**Scientist:** The target is a HotDog ACOT-type domain-containing protein: MSSQSSDPTLISTTHLVKSEDLNHHQTLYAGRCTEWCVQMAYIAAENCFDEARPVVFMSIRSLSMRTPARLGEILRFEGRVDYIGESTIGIKVDAWKLQPKDDPKPVATGTFLFCTVDEQGRAEPHGLPALAGASSASQRRWKQDDLAVGRSPA

The starting binder is a nanobody: QVQLVESGGGLVQAGGSLKVSCAASGRTLSKLAIAWFRQAPGKEREFVSGIVTKNLRLYADSVKGRFTISRDNTKNTVSLQMDSLKPEDTAVYYCAALEITPKGGIDFEDMEYWGQGTQVTVSS

Backbone model:
């Protein structure tokens, strides 16, 4: 069991697994889970700003499915800022299935990159500060991945 | 100029709680990124928690789930509620601030204004 969220100020979304969400193995489609992860990440990126501003999705940096989810299970998705570039924001999403009598069980984890844009859709600096520990291996990897994607979104 | 004054430090037993506060003057909090750092004897100063916008709160891994940062724009203060304290949380806690600019890329390792610090001691 990896970490669970311990930040009470994190933003979350909740989804009920319904029959239309299942594959032929009776577990949640990976594509649907991915969609829910990206939605959570988008909300977390927008929530970085005091006033709404245009933010576009750039890339899925990583995504791992951990435990299958089944009909009727309730999933909680949590997003937090993991990286801040000049015009980009990296979000880590963790997803759990809620269990009535046990700790939540991890379902998925991923990292997602977003870009702030002007009215013409071109990358625009957002003014947020870089995270502390910018020399850590994790932050260096994020920066490498950001630069590799760093074109204006279409 | 921005001036920062910390308060609320003290001695507390392990498992206890303490709240430290940072009062800012000279500039409104909406134009500042505010962060808490701490420095234990013989160690380098380390980031604890930061607040950049009303919704963007950051925490070091070592304090996640135990510490909560909050901002009160009416009183121009930032507070750090510290719960489930451990002896290793013993340190001088510093409030620091940086003006937010349109160019971004603010590095918490390069904060512009610093308070004098407040001692937090957690006994076993």
């Amino acid at each position: 069991m990896s970490s669970q969220s311990s930040d009470p100020t994190l933003i979350s979304t909740t989804h009920l697994v319904k029959s239309e969400d299942l594959n032929h193995h009776q577990t949640l489609y990976a594509g649907r889970c991915t969609e829910w992860c990206v939605q959570m990440a988008y909300i977390a990126a927008e929530n970085c700003f005091d006033e709404a501003r245009p933010v576009v999705f750039m890339s899925i940096r990583s995504l791992s499915m951990r435990t299958p989810a089944r009909l009727g299970e309730i999933l909680r998705f949590e997003g937090r800022v993991d990286y801040i570039g000049e015009s980009t924001i990296g979000i880590k999403v963790d997803a759990w299935k809620l269990q009535p009598k046990d700790d939540p069980k991890p379902v998925a984890t991923g990292t997602f990159l977003f870009c702030t844009v002007d009215e013409q859709g071109r990358a625009e600096p957002h003014g947020l500060p870089a995270l502390a520990g910018a020399s850590s291996a994790s932050q260096r990897r994020w920066k490498q991945d950001d630069l590799a994607v760093g074109r204006s979104p279409a | 100029q921005v001036q920062l004054v910390e308060s609320g430090g003290g001695l507390v037993q392990a498992g206890g709680s303490l709240k430290v506060s940072c009062a800012a003057s000279g500039r409104t909090l909406s134009k500042l990124a505010i962060a808490w750092f701490r420095q234990a004897p013989g160690k380098e100063r380390e980031f604890v928690s930061g607040i950049v916008t009303k919704n963007l709160r950051l925490y070091a891994d070592s304090v996640k789930g135990r510490f909560t940062i909050s901002r009160d724009n009416t009183k121009n203060t930032v507070s750090l509620q510290m719960d489930s304290l451990k002896p290793e949380d013993t340190a001088v806690y510093y409030c620091a601030a940086l003006e937010i600019t349109p160019k971004g890329g603010i590095d918490f390792e390069d904060m512009e204004y610093w308070g004098q610090g407040t001692q937090v001691t957690v006994s076993s």

How does it sit?

**Colleague:** All structures and outcomes here are computed, not measured. Numbering is sequential along each chain. The binder's CDR2 lies against target Asn47, Cys48 and Asp50 and reaches the target's N-terminal loop. CDR2, CDR3 and framework Phe47 together cover the target loop from Leu128 to Ala132. We'll call the best design so far the template.

**Scientist:** The first trial puts methionine in place of Thr53, tyrosine in place of Gly104 and serine in place of Glu109. Thr53 hydrogen-bonds to target Cys48's backbone; the others graze the target. Keep or toss?

**Colleague:** Toss; predicted binding worsens. No reliable pose emerges, so the cause is unclear.

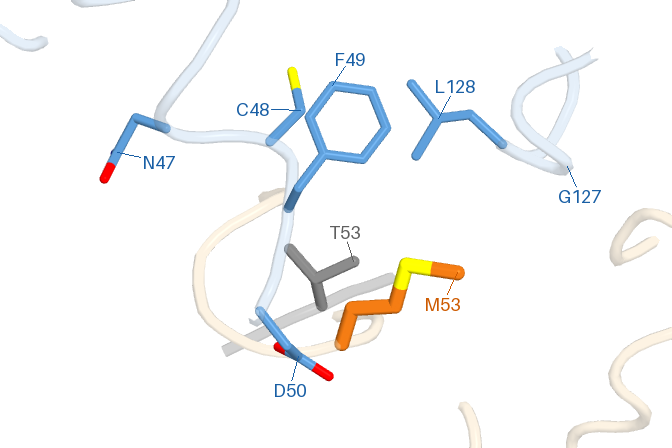
Methionine (orange) in place of Thr53 (gray), with target residues including Cys48 and Asp50 in blue. Dashes in these pictures mark polar contacts in a single prediction; some don't hold up in repeat predictions, and the text doesn't count them.

**Scientist:** What is expected from threonine in place of Arg57, which rests on target Thr9?

**Colleague:** Probably diminished binding, with no dependable pose to explain why.

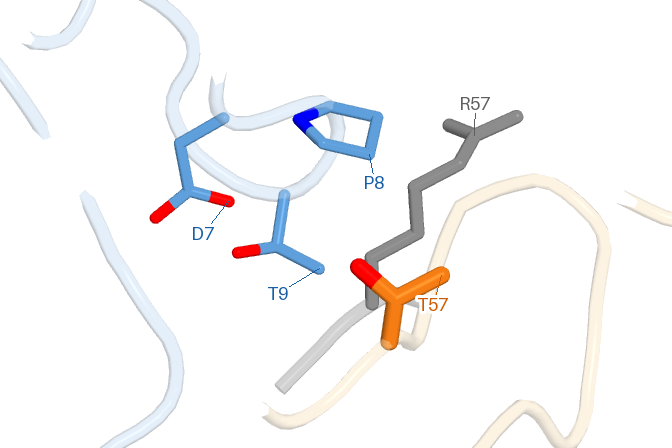
Threonine in place of Arg57, with target Asp7, Pro8 and Thr9.

**Scientist:** Take glutamate in place of both Leu56 and Lys103, and leucine in place of Gly105. Leu56 meets target Cys48, Val81 and Leu128, Lys103 has no steady partner, and Gly105 brushes target Leu128. Better or worse?

**Colleague:** Predicted to be worse than the template, with an uncertain pose. Burying a charge in that hydrophobic patch could be costly, though that mutation isn't isolated.

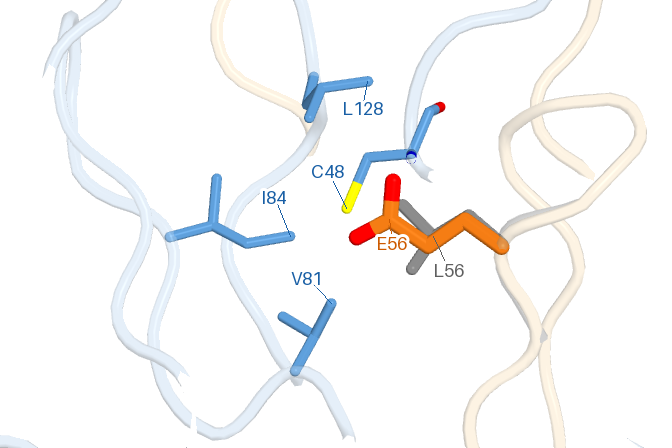
Glutamate in place of Leu56, laid onto the earlier pose, with target Cys48, Val81, Ile84 and Leu128.

**Scientist:** Now serine in place of Asn55, valine in place of Pro102 and threonine in place of Ile106. On the target, the originals respectively hydrogen-bond to Asn47, graze Gly127 and lean on Pro129. Will the binder engage more strongly?

**Colleague:** No, less strongly, the prediction says. It finds no convincing placement, so the three effects can't be separated.

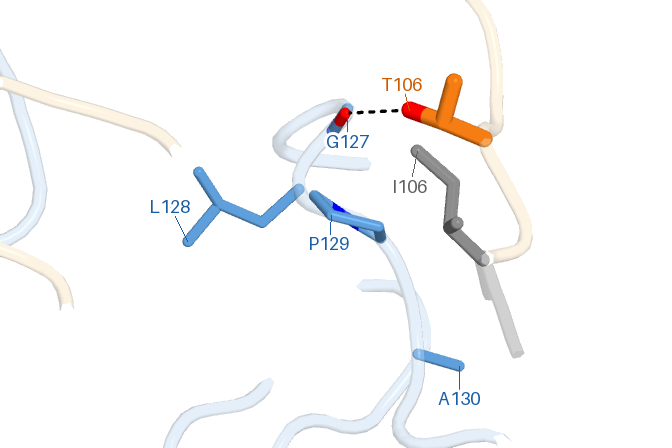
Threonine in place of Ile106, with target Gly127 through Ala130.

**Scientist:** Would asparagine in place of Thr101, a CDR3 residue just reaching target Gly127, make the binder better?

**Colleague:** Probably, yes, and this becomes the template. Asn101 has no steady contact, but the modelled pose shifts and binder Ile106 gains a backbone-to-backbone hydrogen bond with target Gly127. The benefit seems indirect.

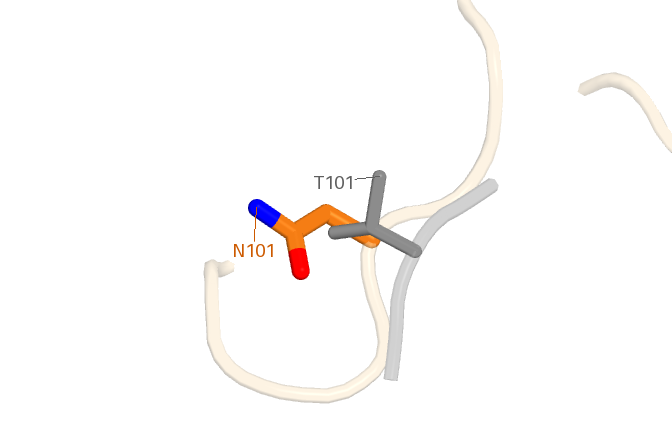
Asparagine in place of Thr101, with the old binder laid onto the new pose.

**Scientist:** Any binding penalty or bonus from lysine in place of Gly104, which has no lasting target contact?

**Colleague:** A predicted penalty, and the pose is unresolved. CDR3 may benefit from glycine's flexibility, but that's conjecture.

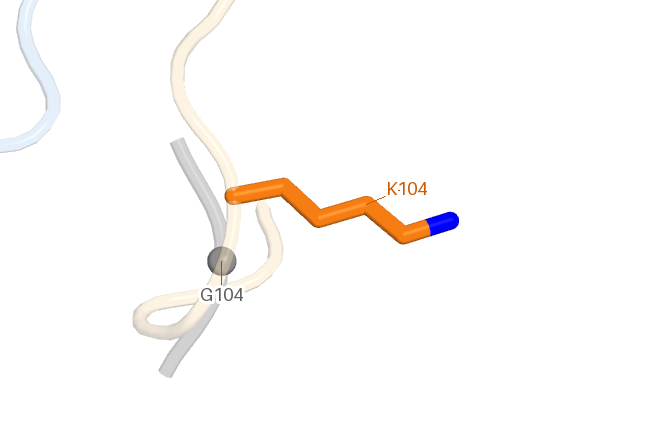
Lysine in place of Gly104.

**Scientist:** Ile106 has that backbone bond and touches target Pro129. Leucine in its place: keep or toss?

**Colleague:** Keep; computed binding improves. In a shifted pose, Leu106 lies against target Pro129 and Ala132. Its backbone and binder Gly104's both hydrogen-bond to target Ala130's, while binder Asp107 bonds to target Gly133's backbone. Moving the side-chain branch outward may let the two loops pair more closely.

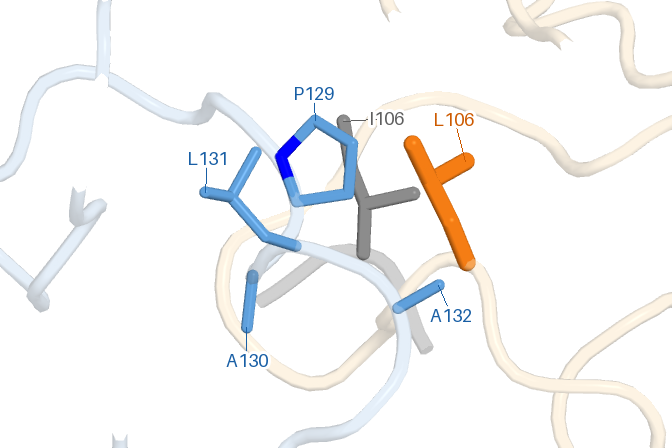
Leucine in place of Ile106, the old binder laid onto the new pose, with target Pro129 through Ala132.

**Scientist:** Next come arginine in place of Lys54, leucine in place of Ile100 and serine in place of Gly105. Lys54's backbone bonds to target Asp50; the others skim the loop around target Pro129. What is the expected outcome?

**Colleague:** Probably much improved binding, so all three join the template. Arg54 adds a salt bridge to Asp50 and a hydrogen bond to its backbone, Ser105 settles against target Ala130, and Leu100 still only skims. No single mutation can claim the gain.

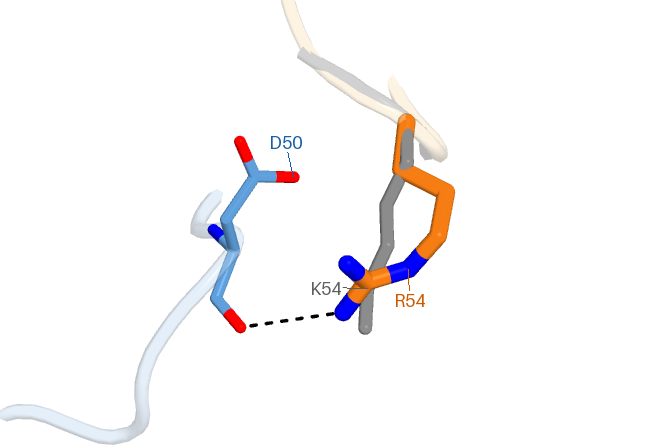
Arginine in place of Lys54, with target Asp50.

**Scientist:** Consider isoleucine in place of Val52, proline in place of Leu58 and serine in place of Pro102. On the target, the first touches Pro129, the second Leu131, and the third Pro125 and Gly127. Better or worse?

**Colleague:** Better, as modelled, and all are carried forward. Ile52 adds target Leu128, Pro58 retains Leu131, and Ser102 has no steady contact. That doesn't reveal which helps.

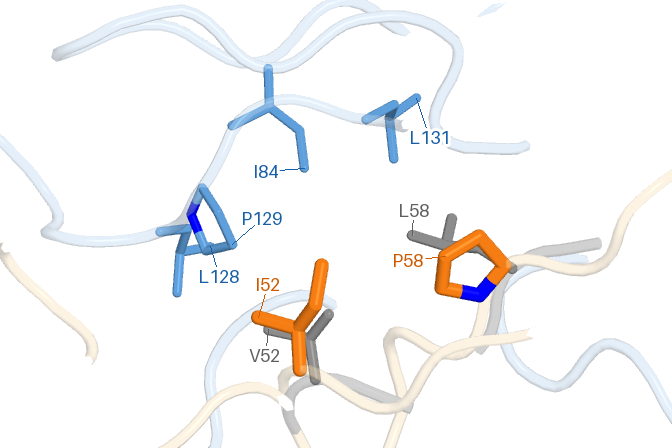
Isoleucine in place of Val52 and proline in place of Leu58, with target Ile84, Leu128, Pro129 and Leu131.

**Scientist:** Try lysine in place of Gly104, histidine in place of Ser105 and threonine in place of Asp107. The first two contact target Ala130; Asp107 touches target Ala132 and bonds to the backbone of Gly133 and Ala134. Will the binder engage more strongly?

**Colleague:** No, far less strongly in the prediction. Lys104 and His105 preserve the Ala130 contacts, but Thr107 loses hold. Aspartate accepts hydrogen bonds from backbone amides well, so its loss plausibly contributes, though Lys104 was also unfavorable alone.

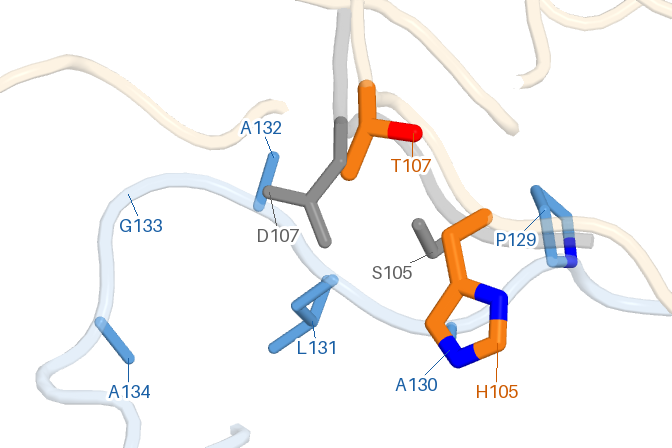
Histidine in place of Ser105 and threonine in place of Asp107, with target Pro129 through Ala134.

**Scientist:** Thr53 still bonds to target Cys48's backbone. Would methionine in its place, alone, make the binder better?

**Colleague:** Probably not; the prediction looks worse. Met53 touches target Phe49, Asp50 and Leu128 but lacks the hydroxyl for that bond. Binder Arg54 loses its salt bridge and Asn55 its bond to target Asn47, suggesting the longer side chain disturbs its neighbors.

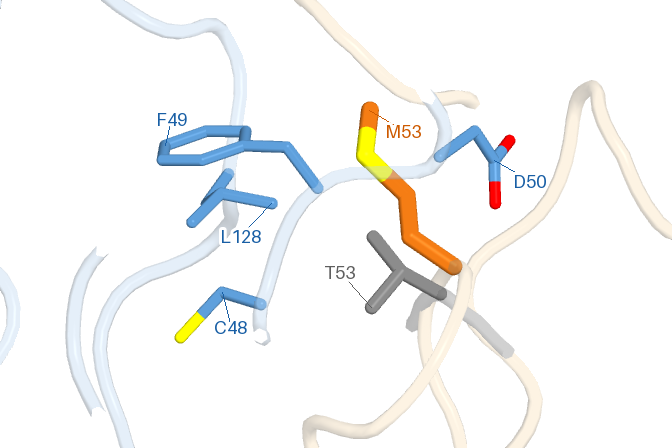
Methionine in place of Thr53, with target Cys48, Phe49, Asp50 and Leu128.

**Scientist:** Any penalty or bonus from tryptophan in place of Leu106, which sits against target Pro129 and Ala132?

**Colleague:** A large predicted penalty. Trp106 keeps leucine's contacts and adds target Leu131, but binder Leu98 comes off Pro129 and Asp107 off Ala132. The bulky ring probably disrupts the surrounding fit.

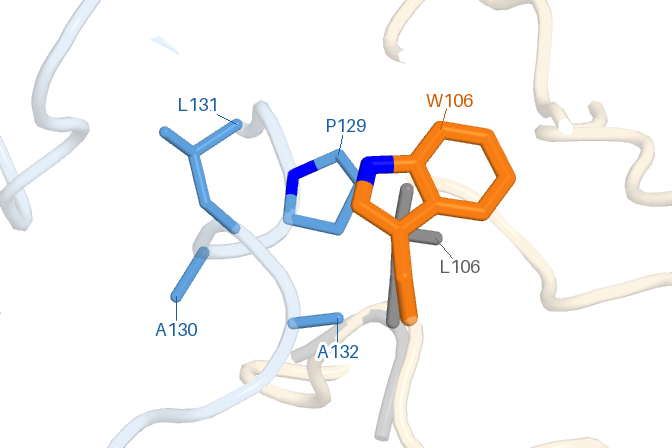
Tryptophan in place of Leu106, with target Pro129 through Ala132.

**Scientist:** Alanine in place of Ser105, which rests on target Ala130: keep or toss?

**Colleague:** Either; predicted binding is about the same, and serine stays. Alanine makes the same contact, so the hydroxyl seems dispensable.

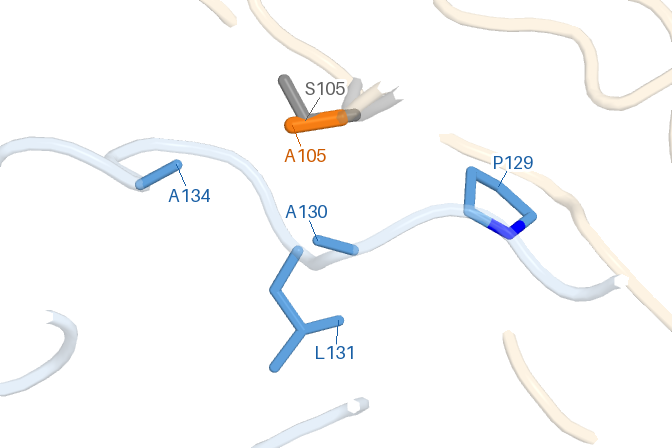
Alanine in place of Ser105, with target Pro129, Ala130, Leu131 and Ala134.

**Scientist:** Arg57 now lies against target Pro8. What is expected from threonine in its place on this template?

**Colleague:** Probably unchanged binding, so arginine stays. Thr57 only brushes target Pro8 and Thr9. This mutation hurt earlier, so its effect apparently depends on the rest of the binder.

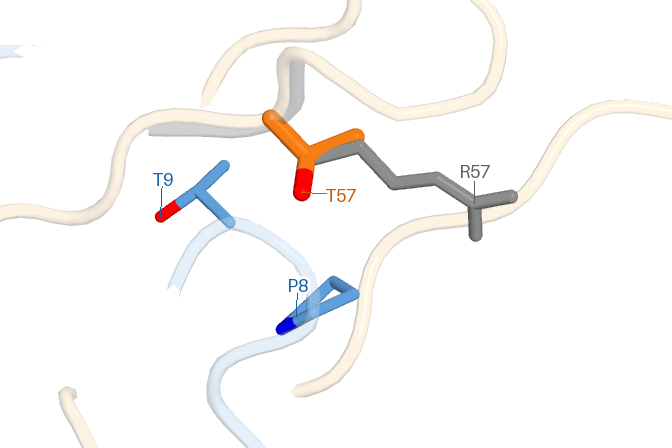
Threonine in place of Arg57, with target Pro8 and Thr9.

**Scientist:** With alanine in place of Arg54, the salt-bridge partner of target Asp50, is binding better or worse?

**Colleague:** Neither; it's computed to be about the same, and the template stands. Ala54 retains only the backbone hydrogen bond to Asp50. The salt bridge appears to add little, perhaps because pairing charges costs them their contact with water.

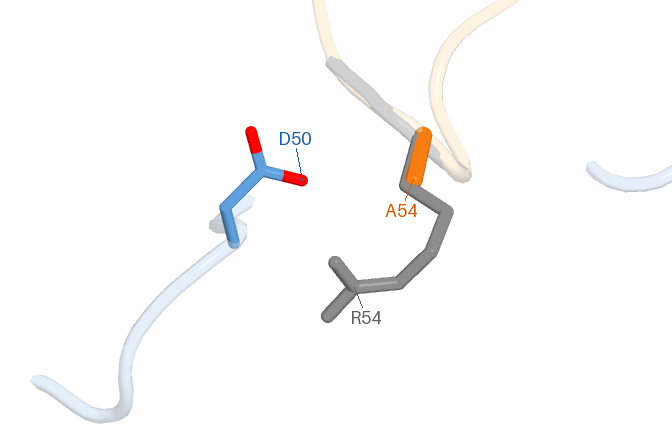
Alanine in place of Arg54, with target Asp50.

**Scientist:** Now threonine in place of Arg54, and phenylalanine in place of both Leu56 and Leu106. On the target, the first holds Asp50, the second Thr9, Cys48 and Val81, and the third Pro129, Ala130 and Ala132. Will the binder engage more strongly?

**Colleague:** No, it's predicted to engage far less strongly. The pose shifts. Thr54 still bonds to Asp50 and Phe56 reaches more hydrophobic residues, but Phe106 loses Ala132 and the Ala130 backbone bond. Binder Ile52, Pro58 and Leu98 also lose contacts. Either ring may be too bulky.

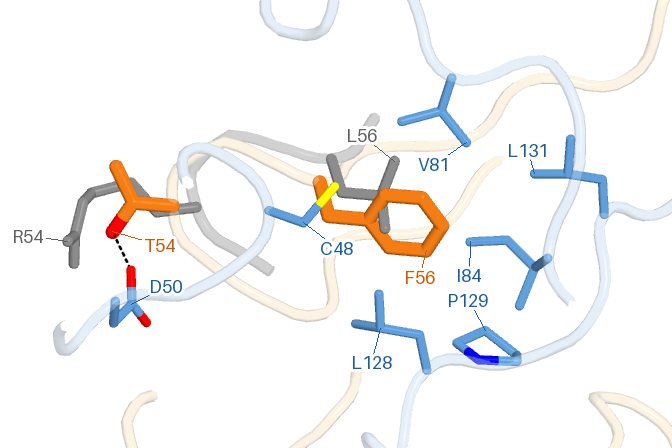
Phenylalanine in place of Leu56 and threonine in place of Arg54, with target residues including Asp50, Val81 and Ile84.

**Scientist:** Take aspartate in place of Asn55, which bonds to target Asn47, with alanine in place of Leu56 and isoleucine in place of Leu106, those same two leucines. Would that make the binder better?

**Colleague:** Probably not; the prediction looks far worse. Asp55 touches Asn47 without the hydrogen bond, Ala56 reaches only target Val81, and Ile106 trades target Pro129 for Leu131. Binder Arg54 loses its bonds to target Asp50, and Lys103 its salt bridge to target Glu86. Several losses probably add up.

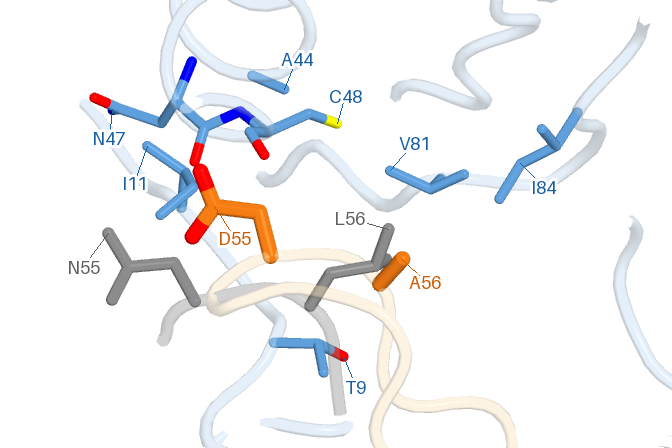
Aspartate in place of Asn55 and alanine in place of Leu56, with target residues including Asn47, Cys48 and Val81.

**Scientist:** Any penalty or bonus from valine in place of Ile52, which touches target Leu128 and Pro129?

**Colleague:** Neither is predicted, so isoleucine stays. Val52 keeps only Pro129, and binder Leu98 slips off that proline. The earlier gain therefore probably owes more to binder Pro58, Ser102 or both.

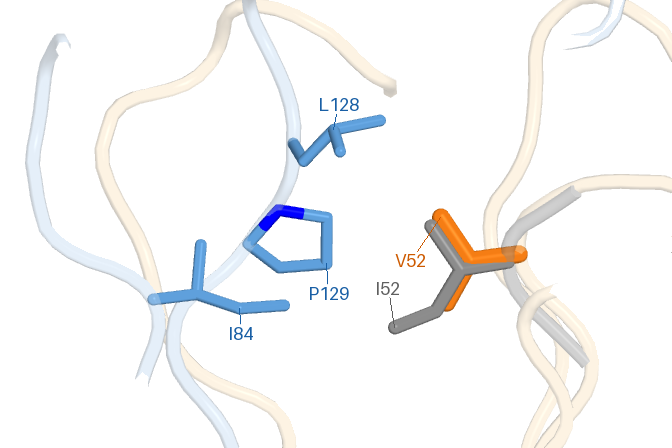
Valine in place of Ile52, with target Ile84, Leu128 and Pro129.

**Scientist:** Which design is best overall?

**Colleague:** The template from the ninth trial, predicted to bind far better than the start: QVQLVESGGGLVQAGGSLKVSCAASGRTLSKLAIAWFRQAPGKEREFVSGIITRNLRPYADSVKGRFTISRDNTKNTVSLQMDSLKPEDTAVYYCAALELNSKGSLDFEDMEYWGQGTQVTVSS

It carries the new Ile52, Arg54, Pro58, Leu100, Asn101, Ser102, Ser105 and Leu106.

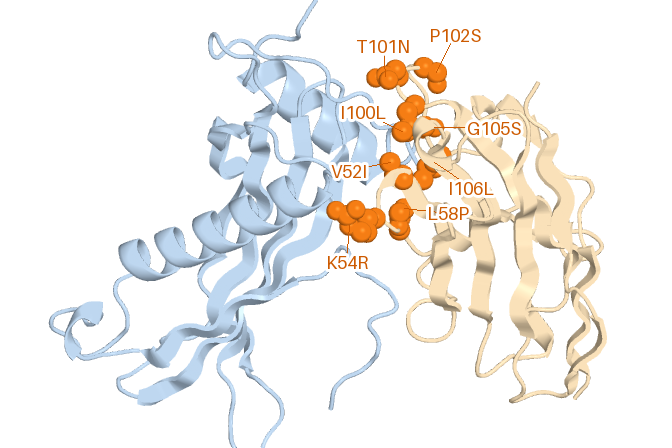
The final complex, with the target pale blue, the binder pale orange and mutated side chains as orange spheres.

**Scientist:** What does this target want from a binder?

**Colleague:** The predictions favor a CDR3 that hydrogen-bonds along the target's loop backbone: binder Asn101 to Gly127, Gly104 and Leu106 to Ala130, and Asp107 to Gly133 and Ala134. Leucine suits position 106 best of those tried. In CDR2, they favor small, polar Thr53 and Asn55 against target Cys48 and Asn47, and medium-sized, hydrophobic Leu56 by target Val81, though the evidence for 55, 56 and 107 comes from combined mutations.

Binder positions 52, 54, 57 and 105 each tolerate a smaller side chain on the final template. The predictions argue against methionine at 53, lysine at 104 and aromatic rings at 106, and more tentatively against charge or a big size change at 56. Avoid bulk that gains contacts at its neighbors' expense.